User: The target is a nucleotide kinase from Acholeplasmataceae, possibly a single domain of it.

Target sequence: MITIVTGKINEGKTTALKLMYHEDKKGDGFIAIKKMDGTNVHSFLATKLSTKEQKVLMLHKNYYSESFISTGKIGPYLINLFTLSWVEKSIEKMIKKKVEPIYLDEIGALELDGHGYDRILNKIIEANLDLIVTTRSDLLEKIKEHYNLKDVKVIEVSR

Starting nanobody, numbered sequentially: QVQLQESGGGLVQAGGSLRLSCAASGSRVSDYINGWYRQAPGKLRELVAAIFTNGKALYADSVKGRFTISRDNAKNTVYLQMNSLKAEDTAVYYCNASTLRGDKYTHYWGQGTQVTVSS

Folding the sequences together gives this model.
């Protein structure tokens, strides 16, 4: 079964996903933790639910350094190739071990354009495993169409 | 629908302790994931601690080992014991109850209580 947790920007979708995981105590996956520098967004950290291991997935361009290896961008953010690969390989192991549900946070415009988590999402769907994702409410119908989702459970988060 | 009222906030010196209480009415706290959130000026509201329906707890890394969430089902009350307080703990603290019912993940909030830690 595929579940989409939806809501507006900053409506607590990531917190809801984290609380659902810890309440159910099943599965594994990744959430996106925002790192701030004062009032400015510094980066987003991909965070594995079972281990709490974190790696920078997206870095705001204002904090770029030559040591940061990027293979793309979305808006003002640079995407870390090695972190994306780490998430994908971790989820591939979950698929092989039939770990479910698989949680995957912050599905949106990048995936609609065939990037980010798009490849690994298709693999989870093809494996017919239970999947729980978050997406903004304004992208919900595009996400359903992009992945050809017909009988998806939608959970709305509101403040 | 559950209604939540915080109490126990105030001014405390760094290194001190404070206990927040969240009295609930209208529903049993044990039917919800209960939490404490905080919001400092200019910052987003963040989860500090949660206690799940099975009684297990989760803490933000910044408070782990110093704060303890607990629940008294007979008094329908959730507590946050805050020890070894630091200036960065200064914030408005909100009690929260959340649950998934049908297709909605719903939050219920208290009014908030100010905690100020002075050095």

All structures and effects on binding are computed, not measured.

What happens with N54S+S98T in the binder?

Reply: Asn54 in CDR2 grazes the target's Lys25, and Ser98 in CDR3 grazes its Leu19. The variant ranks lower than the start. Ser54 keeps its faint contact, Thr98 has no stable partner, and binder Tyr105 now meets target Leu19. These small shifts do not explain the drop.

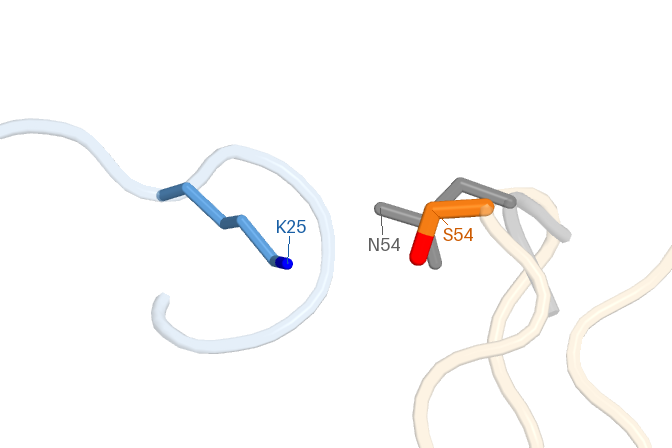
N54S near target Lys25, with the old side chain gray, the new one orange and target residues blue. In every panel, a dashed line is a polar contact in that particular model; a bond that most other predictions lack is treated as absent in the text.

User: What about S98Y+H107S?

Reply: In CDR3, Ser98 and His107 only brush target Leu19 and Ser158, respectively. Predicted affinity decreases sharply from the start, and no reliable binding arrangement emerges. Tyrosine may be too bulky at 98, though the loss of the histidine ring could also matter.

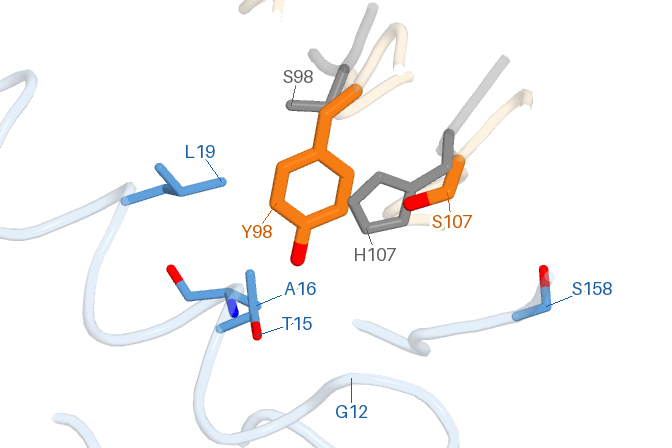
S98Y+H107S with target Thr15, Ala16, Leu19 and Ser158.

User: And G102N+Y105L?

Reply: Gly102 in CDR3 lightly touches target Lys153. Tyr105 rests on target Ala16 and forms a backbone hydrogen bond with the strand residue Glu156. This ranks below the start. Leu105 keeps both contacts and adds target Val157, Asn102 has no lasting contact, and binder Asp103 gains a salt bridge to target Lys153. Losing the aromatic ring or glycine's flexibility may outweigh those gains.

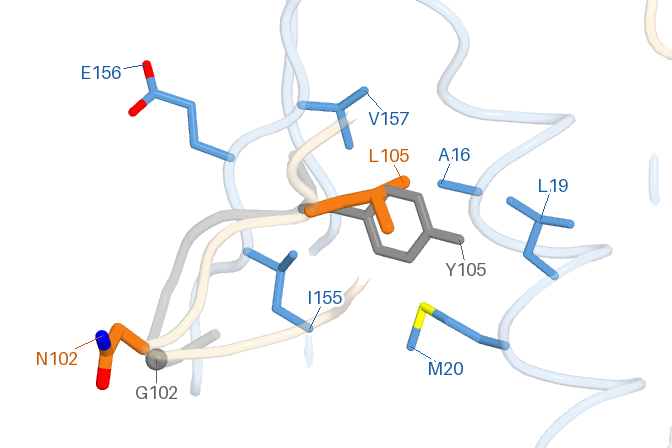
G102N+Y105L with target Ala16, Glu156 and Val157.

User: How does I33Y+D103E do?

Reply: Ile33 in CDR1 lies against Leu19 and Glu23 of the target helix, while Asp103 in CDR3 pairs its backbone with target Glu156. The variant ranks far lower than the start and cannot be placed with confidence. Backbone pairing should tolerate glutamate, so crowding by Tyr33 is plausible, but neither edit is tested alone.

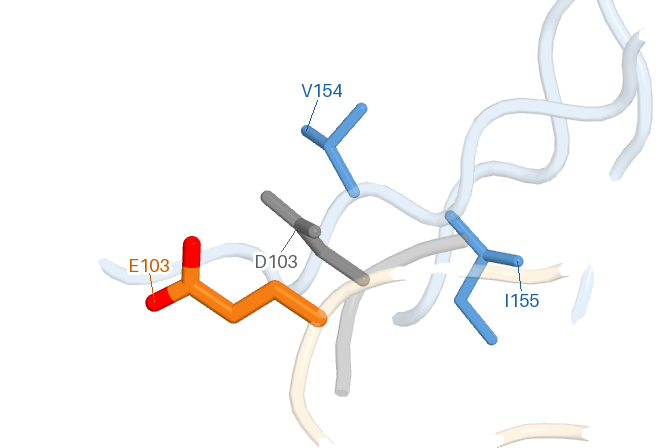
D103E laid onto the earlier design's pose, beside target Val154 and Ile155.

User: What does F52Y+Y105L do?

Reply: Phe52 in CDR2 covers target Leu19, His22 and Glu23, and Tyr105 links the target's helix and strand through Ala16 and Glu156. Predicted affinity decreases greatly relative to the start, leaving the binding geometry uncertain. An added hydroxyl at 52 may be hard to bury, compounding any cost of losing the ring at 105.

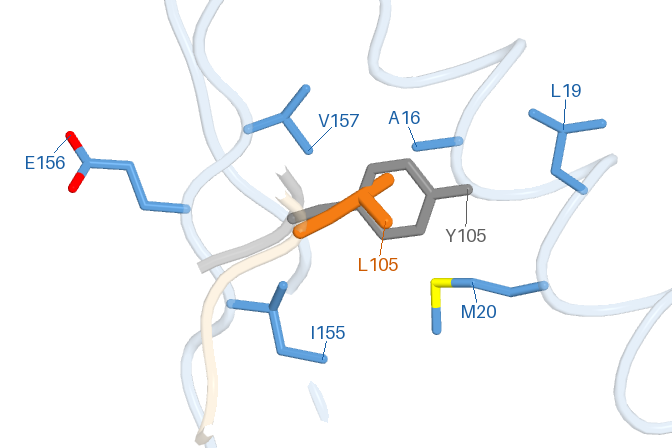
Y105L laid onto the earlier design's pose, near target Ala16, Met20 and Glu156.

User: What about D103N+K104R?

Reply: Both CDR3 residues engage target Glu156, Asp103 through its backbone and Lys104 through a salt bridge. The variant ranks higher and becomes the best design so far, so both edits carry forward. Asn103 and Arg104 keep the same interactions. Removing a negative charge near the glutamate may help, as may arginine's broader hydrogen-bonding group.

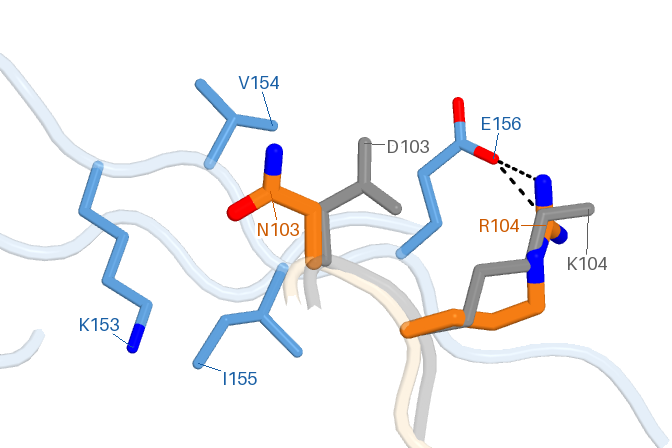
D103N+K104R beside target Lys153 through Glu156.

User: How does L58Y+Y105L fare?

Reply: Leu58 in CDR2 sits against target Lys18 and His22. Tyr105 now touches target Met20 as well as Ala16 and Glu156. Predicted affinity decreases from the best design so far. Tyr58 retains only His22, while Leu105 trades Met20 for target Val157. Each edit gives up a helix contact, which may account for the result.

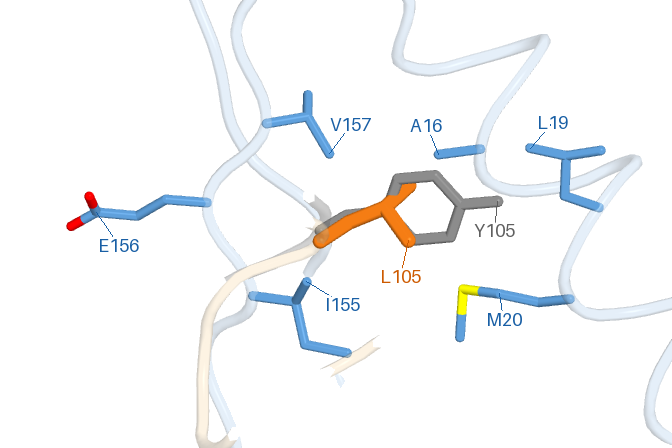
Y105L among target Ala16, Met20, Glu156 and Val157.

User: And L58Y+T106I?

Reply: Leu58 contacts target Lys18 and His22, whereas Thr106 in CDR3 has no consistent partner. This ranks lower than the best design so far. Tyr58 again loses Lys18, and Ile106 finds no stable contact. Binder Leu47 reaches target Leu19, but binder Ile33 loses its helix packing and Thr53 its backbone hydrogen bond to target Glu23. The larger ring at 58 may nudge the binder out of its fit on the helix.

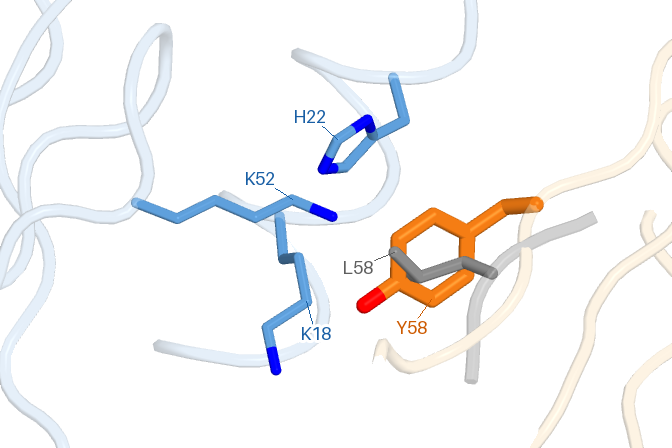
L58Y with target Lys18, His22 and Lys52.

User: What happens with A50L+H107W?

Reply: Ala50 in CDR2 just reaches target Leu19, as His107 does target Ser158. Against the best design so far, predicted affinity decreases steeply. Leu50 presses on Leu19, Trp107 covers target Thr15, Ala16, Leu19 and Val157, and binder Leu44 meets target Met36. However, binder Tyr37 loses target Thr15, Phe52 loses Leu19, and Thr53 loses its backbone bond to Glu23. The added bulk seems to displace established contacts.

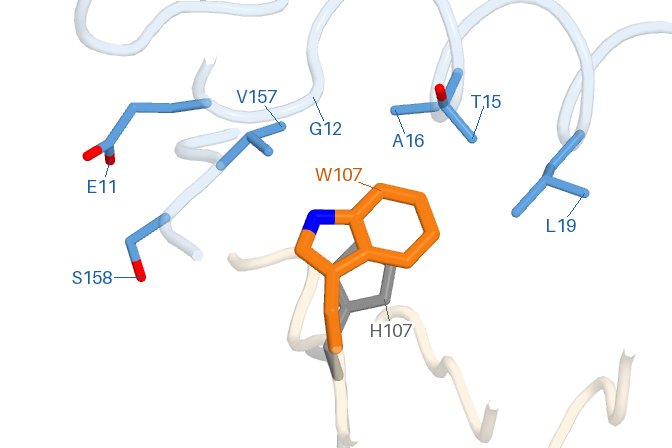
H107W with target Thr15, Ala16, Leu19 and Val157.

User: What about R104Y+Y105I?

Reply: Arg104 forms a salt bridge with target Glu156, and Tyr105 bonds to that residue's backbone while resting on target Ala16 and Met20. The variant ranks far below the best design so far, with no dependable model of the complex. Removing both the charge pair and the ring at 105 probably loosens CDR3's hold.

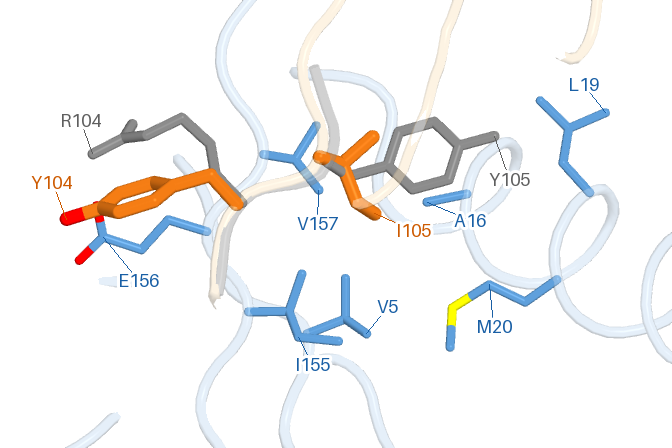
R104Y+Y105I with target Ala16, Met20 and Glu156.

User: How does T106I+H107F do?

Reply: Thr106 makes no stable contact, and His107 only skims target Ser158. Predicted affinity increases greatly, and both edits join the best design so far. Phe107 nestles against target Thr15, Ala16, Val157 and Arg159 and pairs its backbone with Ser158, which Ile106 brushes. Binder Arg104 and the Tyr105 backbone also bond to Ser158, and framework Leu44 reaches target Met36. The nonpolar ring likely fits between helix and strand, extending the backbone pairing. Isoleucine favors strand conformations and may contribute too.

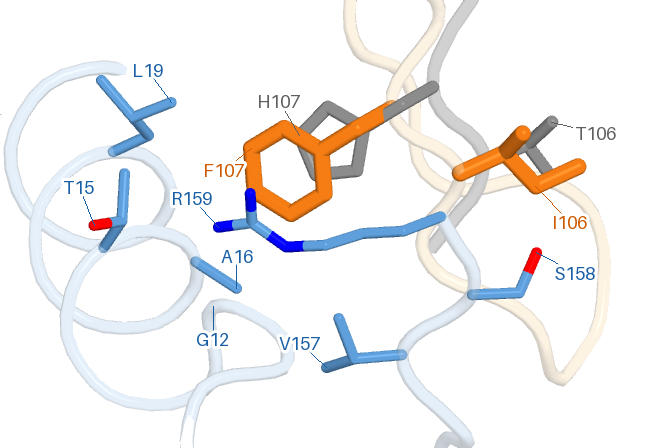
T106I+H107F with target Thr15, Ala16, Val157, Ser158 and Arg159.

User: And S98N+G102A?

Reply: Ser98 and Gly102 make only glancing contact with target Leu19 and Lys153, respectively. The variant ranks far lower than the best design so far. Asn98 still grazes Leu19, Ala102 has no regular partner, and binder Ile33 loses its packing on Leu19. The contacts hardly explain so large a drop, but the loop's shape may depend on a small residue at 98 or glycine at 102.

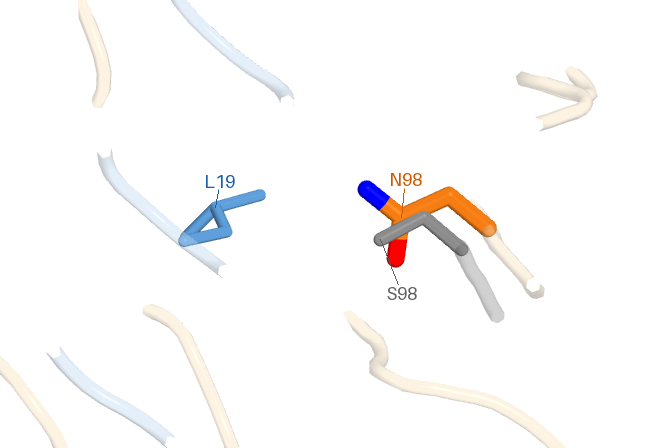
S98N beside target Leu19.

User: What does T53D+F107N do?

Reply: Thr53 in CDR2 both touches and hydrogen-bonds to target Glu23, while Phe107 lies between the target's helix and strand. Predicted affinity decreases markedly from the best design so far. Asp53 puts a negative charge beside Glu23. Asn107 bonds to the backbone of target Ser158 but loses the ring's packing. Binder Tyr105 also loses its Ser158 bond, and Leu44 leaves target Met36. Charge repulsion and lost nonpolar contact probably both contribute.

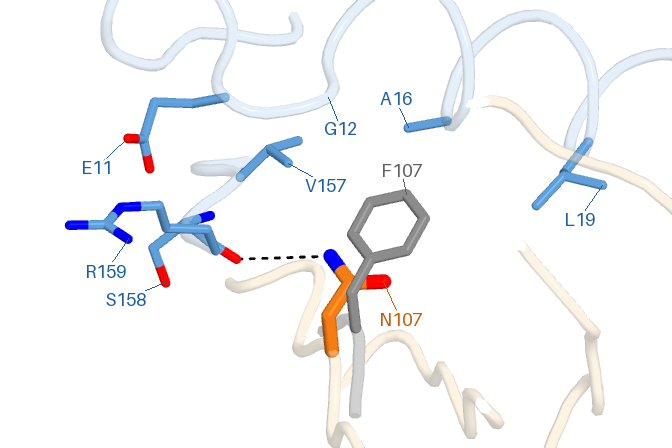
F107N with target Ala16, Val157, Ser158 and Arg159.

User: What about N103D+R104K?

Reply: This restores the starting residues where Asn103 pairs with the backbone of target Glu156 and Arg104 hydrogen-bonds to target Ser158. It ranks lower than the best design so far. Asp103 keeps the pairing, while Lys104 forms a salt bridge with Glu156 in place of the Ser158 bond. Asparagine and arginine are thus favored together in both backgrounds, perhaps for reduced repulsion and longer reach.

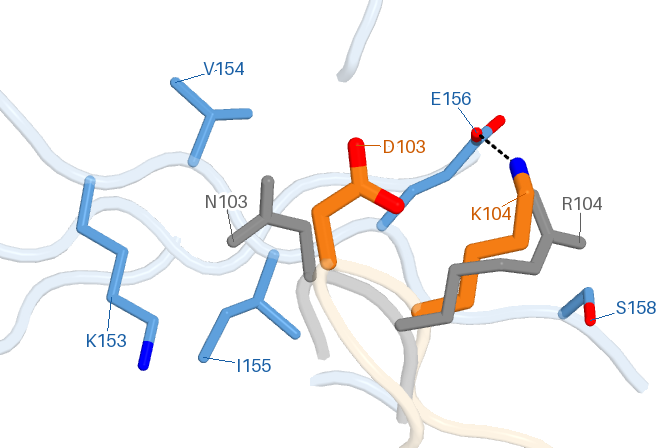
N103D+R104K with target Lys153, Glu156 and Ser158.

User: How does Y105L+F107L fare?

Reply: Together, Tyr105 and Phe107 cover target Thr15, Ala16, Met20, Val157 and Arg159, with backbone bonds to Glu156 and Ser158. The variant ranks far beneath the best design so far, and its placement is unreliable. Leucine is also hydrophobic, so the size and flat shape of one or both rings probably matter.

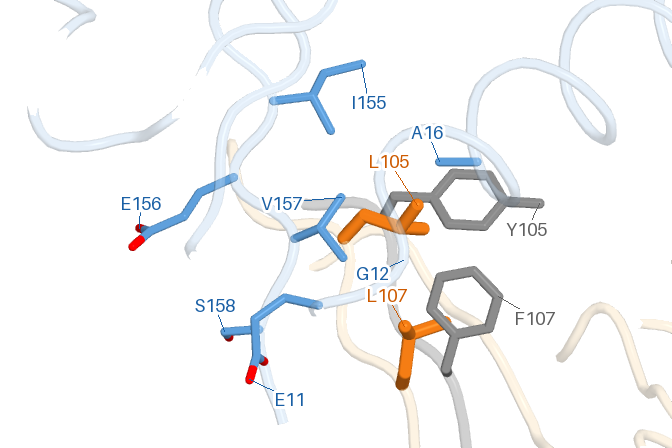
Y105L+F107L with target Ala16, Glu156, Val157 and Ser158.

User: And L100V+Y105M?

Reply: Leu100 in CDR3 leans on target Ile155. Tyr105 contacts target Ala16, Met20 and Val157 and bonds to Glu156 and Ser158. There is a large decrease in predicted affinity from the best design so far. The shorter Val100 scarcely reaches Ile155, and Met105 touches target Ala16 and Leu19, keeping only the Glu156 bond. Binder Leu44, Arg104 and Phe107 lose target Met36, Ser158 and Thr15, respectively, suggesting that poorer local packing unsettles the wider interface.

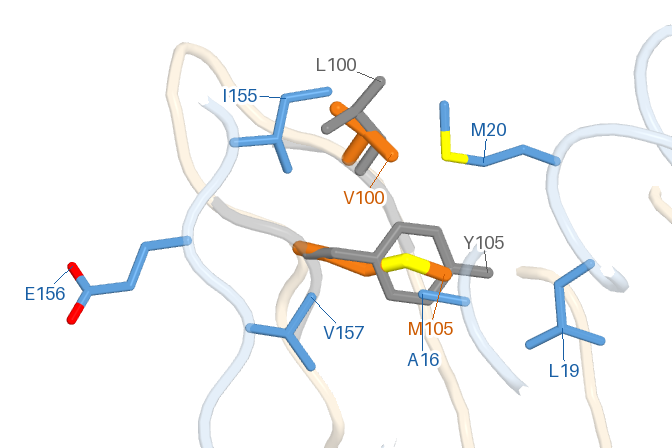
L100V+Y105M with target Ala16, Leu19, Ile155 and Glu156.

User: Which design is best overall, and what does this target want from a binder?

Reply: The design with D103N+K104R+T106I+H107F is best, ranking far higher than the start with a confidently predicted interface.

Its sequence: QVQLQESGGGLVQAGGSLRLSCAASGSRVSDYINGWYRQAPGKLRELVAAIFTNGKALYADSVKGRFTISRDNAKNTVYLQMNSLKAEDTAVYYCNASTLRGNRYIFYWGQGTQVTVSS

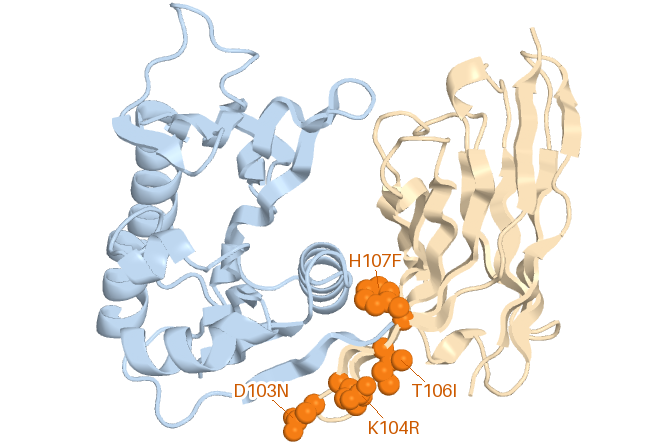
The final complex, with the target pale blue, the binder pale orange and side chains that differ from the start as orange spheres.

The predictions favor a CDR3 that pairs its backbone with target Glu156 and Ser158 while setting aromatic rings, Tyr105 and Phe107, between that strand and the helix. They prefer neutral Asn103 together with Arg104, and Ile106 alongside Phe107, with Leu100 long enough to reach target Ile155.

Along the target helix at Leu19, His22 and Glu23, they favor keeping the binder's hydrophobic Ile33, Phe52 and Leu58, plus Thr53 as an uncharged hydrogen-bond partner for Glu23.

They disfavor variants with extra bulk at binder positions 33, 50, 52, 58, 98 or 102, a negative charge at 53, or nonaromatic residues at 105 or 107. Because the edits come in pairs, each single-position preference remains an inference.